# A nanobody against Bradyrhizobium PetE

The target, PetE from Bradyrhizobium: MKLSLFFLASATTLGLCCDPVSAKTVSISIMSGPFRFEPQSVDANPGDTITWTNTTNTQHTISPDQDGAFPEKDPIESKETYSITVPANVGPLPYHCNFHPMNATINVVKP

The starting nanobody: EVQLVESGGGLVQAGGSLRLSCVASGININLRVMAWYRQPPGNERDWVATIKDDSTFYADSVKGRFTVSRDNAKNTLYLQMNSLEPEDTATYYCWDRDTDIWGQGTLVTVSS

Computed backbone of the complex, before any changes:
């Protein structure tokens, strides 16, 4: 007498392959000859750490173009380091030095 | 058009004093980030001092000798230079951060 044919086609849906984002440190140097942020443009994810090192022999600032976009460092002394946590909002975070004509950008991107 | 015009440079003996002026037009200097730079003969421009709001900042080589200030009524930035040394010999420039405009410079010569 006839077969019970239950084919459960389990479509194994390959789940969305998104690894959890691990926080990382992005390093930026303040360089001389000419005075600049190096790299001038960096990509970072929300929650990453940005660390600046002033490798020059003079003071600089790390100042967001829009007040309060991230905590300002005013001044960053010769050989000093400064770190921030990358904010949650995706988009560019342009910044500058108040003492020298230097500009740079942190591009906050989704992981 | 934004213009910055420096004046007050000249020849002065070591130990002497001099006051530089930077008259701005086309901008109101109130609450702006502005700076003095200097270019020694045969060298690059060096940062000297910055005024930001009510705060002032100085290069180590001039701390305690130089004072930056502004007179908003005259739209003028000042650099008071005391205890001048031959190493202070340079062309001094006024700079406005937001416009990235420089003045023409004023020459200071400090003789020993």
């Amino acid at each position: 007498m006839k077969l019970s044919l239950f084919f459960l086609a389990s479509a194994t849906t390959l789940g969305l392959c998104c690894d959890p984002v691990s926080a990382k440190t992005v390093s930026i140097s303040i360089m001389s000859g000419p005075f600049r942020f190096e790299p001038q443009s960096v990509d970072a994810n929300p929650g990453d750490t940005i660390t600046w090192t002033n490798t020059t022999n003079t003071q600089h600032t790390i100042s967001p173009d829009q007040d309060g976009a991230f905590p300002e460092k005013d001044p960053i002394e010769s050989k000093e380091t400064y770190s921030i946590t990358v904010p949650a909002n995706v988009g560019p975070l342009p910044y500058h030095c108040n003492f020298h004509p230097m500009n740079a950008t942190i591009n906050v991107v989704k992981p | 058009e934004v213009q910055l015009v420096e004046s007050g440079g000249g020849l002065v003996q070591a130990g002497g004093s001099l006051r530089l002026s930077c008259v701005a037009s086309g901008i109101n200097i109130n609450l702006r980030v502005m700076a003095w730079y200097r270019q020694p003969p045969g060298n690059e421009r060096d940062w000297v001092a910055t005024i930001k709001d009510d705060s002032t900042f100085y290069a180590d080589s001039v701390k305690g000798r130089f004072t930056v200030s502004r007179d908003n009524a005259k739209n003028t930035l000042y650099l008071q230079m005391n205890s001048l040394e031959p190493e202070d010999t340079a062309t001094y420039y006024c700079w406005d951060r937001d416009t990235d405009i420089w003045g023409q410079g004023t020459l200071v010569t400090v003789s020993s």

The site is mostly loops, centred on the target's His96 to Pro101. Binder Trp47, Thr50, Phe57 and Trp95 surround target Phe99, and binder Tyr37 hydrogen-bonds to its backbone. Alongside, binder Lys52 forms salt bridges with target Glu72 and Asp74. Numbering runs sequentially along each chain, without an antibody scheme.

Nothing here is measured in a lab: both the structures and the effect of each swap are computed.

## CDR2 and CDR3 around the Phe99 loop

The first mutant combines T50H and Y58Q in CDR2, where Thr50 rests against target Phe99 and Tyr58 grazes target Gln59. All told, it is predicted to bind far more weakly than the start. No reliable pose emerges. Histidine may crowd Phe99, but the two swaps cannot be separated here.

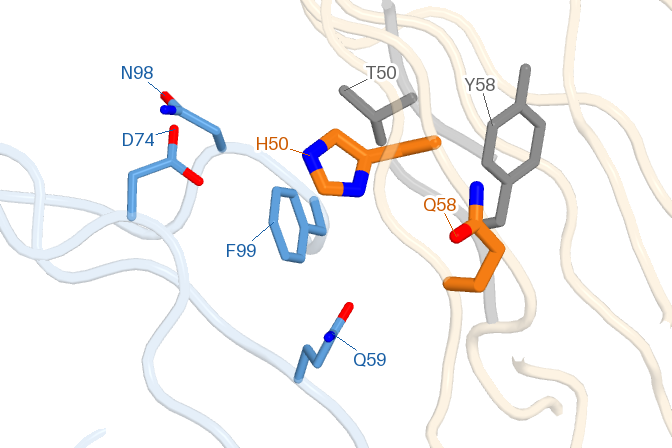
T50H and Y58Q with target Gln59, Asp74, Asn98 and Phe99, showing old side chains in gray, new ones in orange and target residues in blue. Each close-up shows one of several predicted models, with close polar atoms joined by dashes; a bond that most other predictions lack is treated as absent in the text.

Y58R changes only the tyrosine that grazes target Gln59. In the modelled complex, it binds far less favorably than the start. Its placement is uncertain, and so light an original contact does not explain the loss.

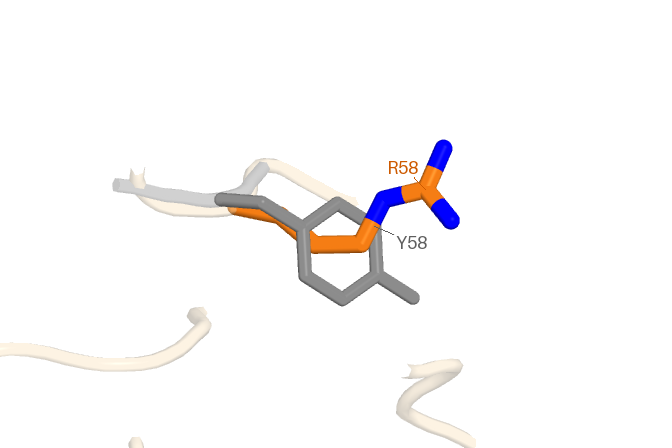
Y58R in the binder's CDR2.

F57L replaces a CDR2 ring lying against target Asp74 and Phe99. Predicted affinity falls sharply relative to the start. The binder finds no settled position, perhaps because leucine cannot supply the broad, flat surface that meets Phe99.

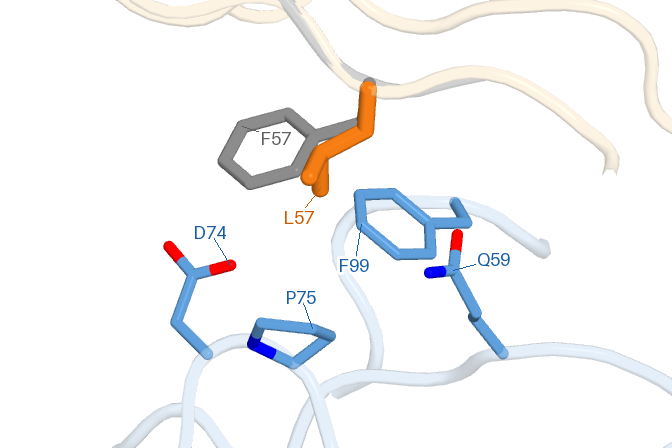
F57L laid onto the earlier pose, with target Gln59, Asp74, Pro75 and Phe99.

In CDR3, R97Y replaces an arginine that both lies against and hydrogen-bonds to target His96 and Asn98. This mutant greatly underperforms the start in predicted binding. There is no dependable pose, but a rigid phenol probably cannot reproduce arginine's flexible reach and hydrogen bonding.

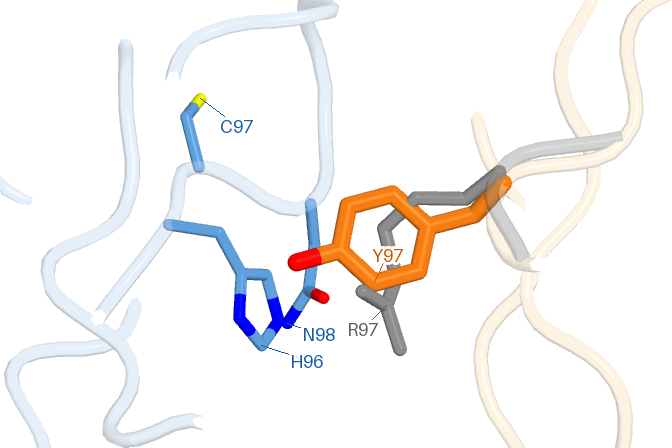
R97Y laid onto the earlier pose, with target His96, Cys97 and Asn98.

T56L alters a CDR2 threonine with no lasting target contact. Overall, the mutant is predicted to bind more weakly than the start. Leucine makes no lasting contact either, so the interface offers no explanation.

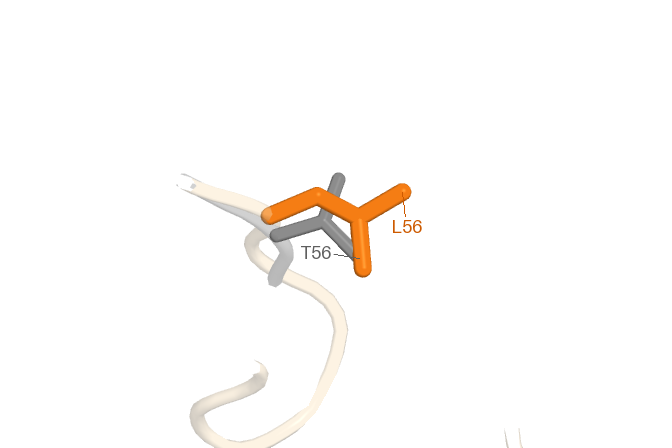
T56L in the binder's CDR2.

Pairing T50E with R97Y changes both the threonine against target Phe99 and the arginine at target His96 and Asn98. In the computed complex, binding is far less favorable than for the start. No clear pose results. A carboxylate should suit an aromatic neighbour poorly, but R97Y alone already causes a large loss, so glutamate's share is unknown.

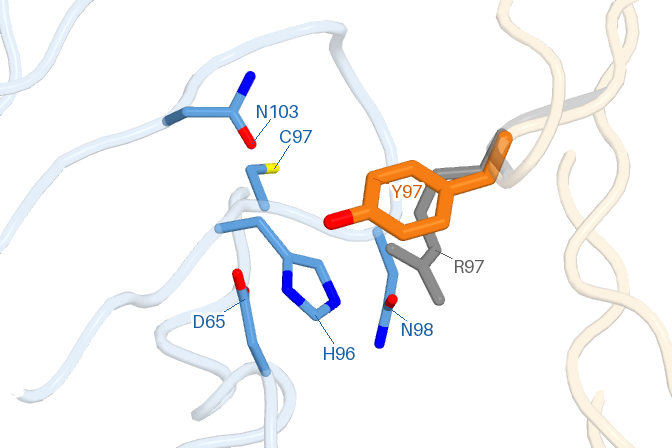
R97Y from the double mutant, laid onto the earlier pose near target His96, Asn98 and Asn103.

R97A cuts that same arginine, the partner of target His96 and Asn98, back to a methyl group. Expected affinity drops far below that of the start. Again the placement is unresolved. Since small and bulky replacements both fail, the likely cause is the loss of arginine's own interactions.

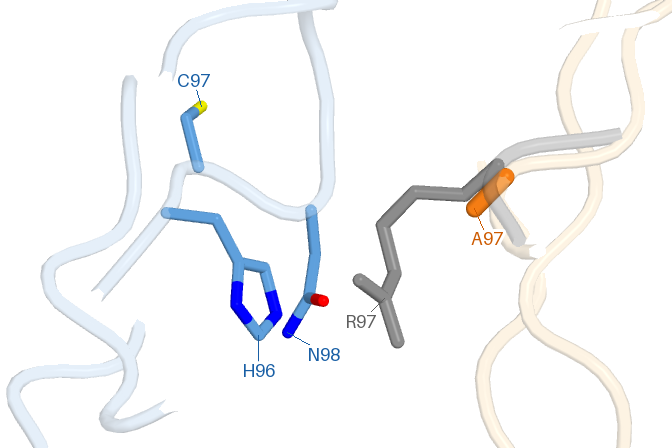
R97A laid onto the earlier pose, with target His96, Cys97 and Asn98.

## CDR3 and neighbouring CDR1

D98N turns binder Asp98, which has no persistent target contact, into its neutral amide. This mutant far outperforms the start in predicted binding and becomes the best design so far. The new asparagine makes no persistent contact either. Elsewhere, binder Asp60 and the backbone of binder Tyr58 gain hydrogen bonds to target Gln59, while binder Lys52 loses its bridge to target Asp74. Removing the charge may let CDR3, and with it the whole binder, settle differently.

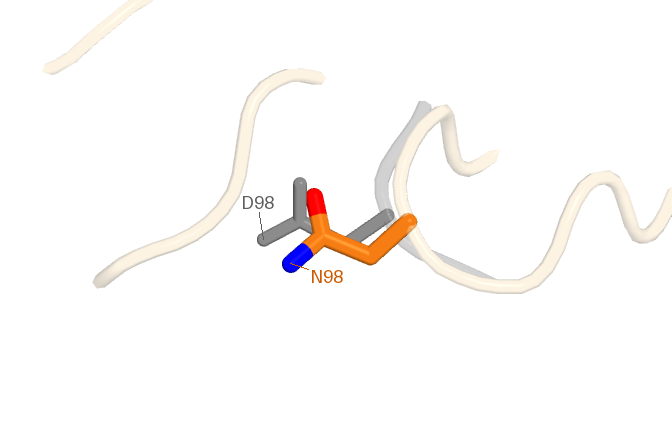
D98N in the binder's CDR3.

With D98N carried forward, R97Y comes up again. Binder Arg97 now lies against target His96 and Asn98, hydrogen-bonding to target Asn103 and the backbone of Cys97 and Met102. All told, the mutant is predicted to bind far more weakly than the best design so far. It has no trustworthy pose. Backbone carbonyls are natural partners for a guanidinium group, and a single hydroxyl probably cannot serve that network.

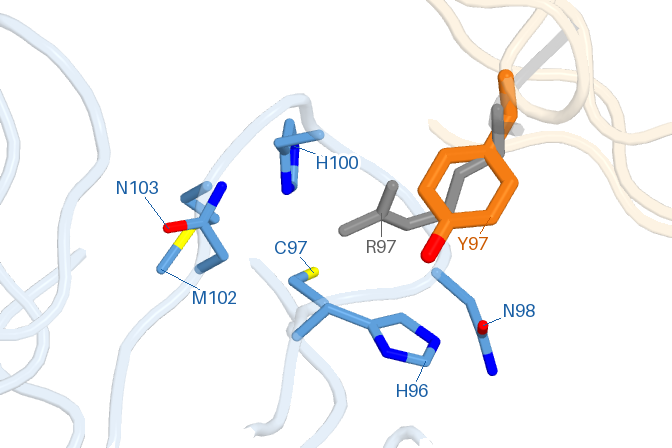
R97Y with target His96, Cys97, Asn98, Met102 and Asn103.

V33F enlarges the CDR1 valine that sits against target Asn98. As modelled, it binds far less favorably than the best design so far. No convincing pose appears, plausibly because there is no room for a phenyl ring so close to the target loop.

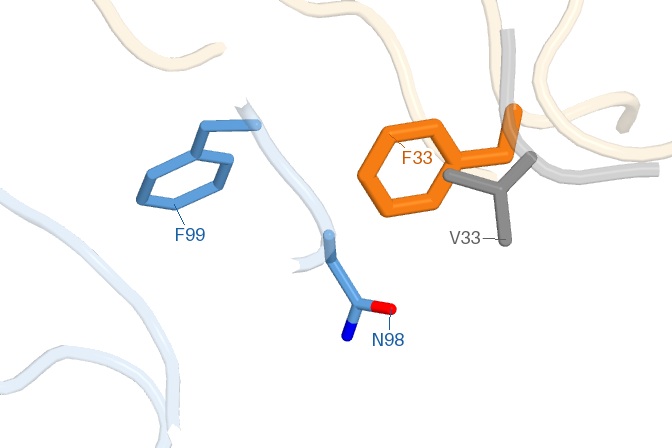
V33F with target Asn98 and Phe99.

D100E lengthens a CDR3 aspartate that just brushes target Pro101. Predicted affinity falls relative to the best design so far. Yet the glutamate gains a hydrogen bond to target Asn103, and binder Lys52 regains target Asp74. These gains do not explain the loss, though glutamate might compete with binder Arg97 for Asn103.

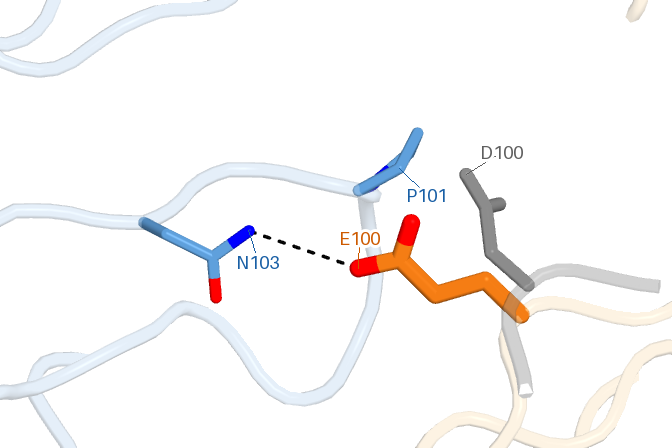
D100E with target Pro101 and Asn103.

## The margins of CDR2 and CDR1

S55K replaces a CDR2 serine that has no regular partner on the target. The mutant outperforms the best design so far in predicted binding, and S55K joins D98N. Lys55 forms a salt bridge with target Asp74. Its length and positive charge probably let it take up the carboxylate that binder Lys52 has released.

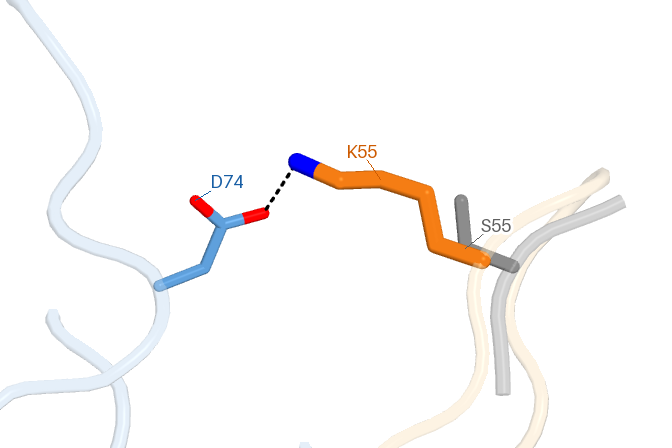
S55K with target Asp74.

R32H and M34L arrive together in CDR1, where neither original residue keeps contact with the target. Taken together, they are predicted to bind more strongly than the best design so far, and both are kept. Neither new residue holds a contact, and binder Trp95 stops touching target Phe99. The contacts leave the gain unexplained, and neither swap can be credited alone.

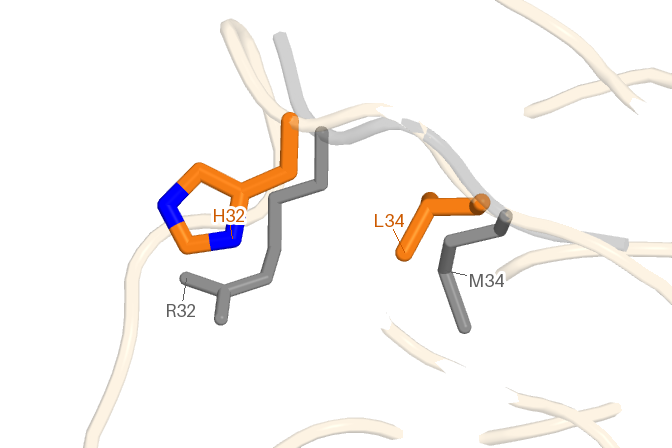
R32H and M34L in the binder's CDR1.

## Side chains facing target His96 to Phe99

V33T makes the valine against target Asn98 polar, while D54E lengthens a CDR2 aspartate with no stable contact. In the modelled complex, the pair binds about as favorably as the best design so far and is not kept. Thr33 still rests on target Asn98, and Glu54 remains unengaged. Threonine is nearly valine's shape, so with V33F in mind, size seems to matter more here than polarity.

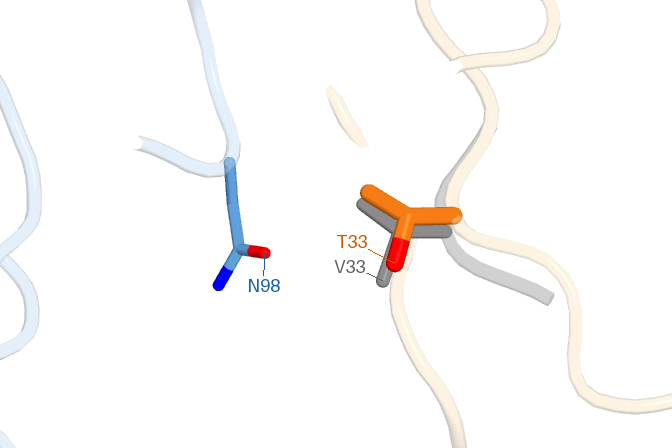
V33T with target Asn98.

T50S removes a methyl group from the threonine against target Phe99. Computed affinity falls relative to the best design so far. Serine still touches the ring but probably fills the space less well. A snug fit for threonine would also agree with the histidine and glutamate mutants, although both carry a second swap.

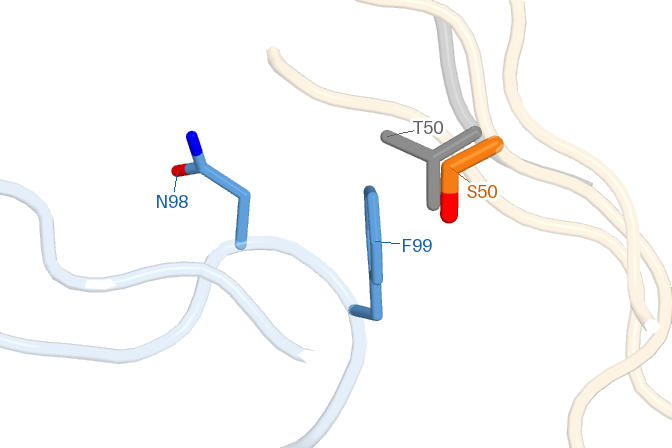
T50S with target Asn98 and Phe99.

Y58S and R97S shorten two binder residues. Tyr58 hydrogen-bonds through its backbone to target Gln59, while Arg97 lies on target His96 and bonds to Cys97, Met102 and Asn103. This mutant greatly underperforms the best design so far in predicted binding. Ser58 only skims Gln59, Ser97 holds no contact, and binder Lys55 loses target Asp74. Losing arginine could well be enough, but the earlier Y58R result suggests that position 58 may contribute too.

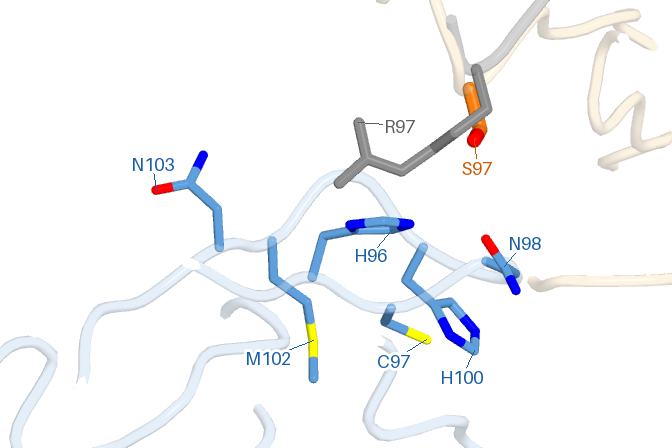
R97S with target His96, Cys97, Met102 and Asn103.

## What the PetE surface asks for

The best design overall carries R32H, M34L, S55K and D98N. It is predicted to bind far better than the start, with a confidently modelled interface.

Its sequence: EVQLVESGGGLVQAGGSLRLSCVASGININLHVLAWYRQPPGNERDWVATIKDDKTFYADSVKGRFTVSRDNAKNTLYLQMNSLEPEDTATYYCWDRNTDIWGQGTLVTVSS

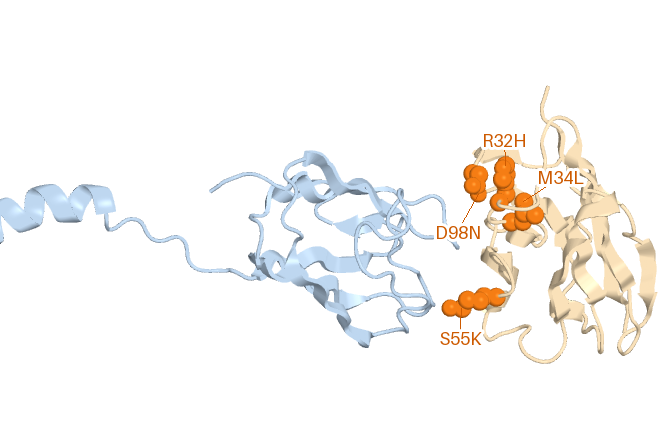
The whole final complex, with the target pale blue, the binder pale orange and side chains that differ from the start as orange spheres.

The predictions favor a close, largely aromatic cradle for target Phe99 to Pro101. Binder Trp47, Thr50 and Phe57 enclose the Phe99 ring, Tyr37 bonds to its backbone, and Trp95 covers target His100 and Pro101. Within this cradle, phenylalanine beats leucine at 57 and threonine beats serine at 50, while Tyr37, Trp47 and Trp95 go untested.

Around it, they favor arginine at binder position 97, reaching the target's backbone and Asn103, and lysines at 52 and 55, facing target Glu72 and Asp74. Binder position 33 appears to need a small branched side chain against target Asn98, and 58 does best with its tyrosine beside target Gln59. Away from direct contact, they favor asparagine over aspartate at binder position 98, along with the His32 and Leu34 pair.

The swaps to avoid, on these predictions, are those that remove Arg97 or Tyr58, put a bulky ring at 33, place leucine at 56 or lengthen the binder's Asp100 to glutamate.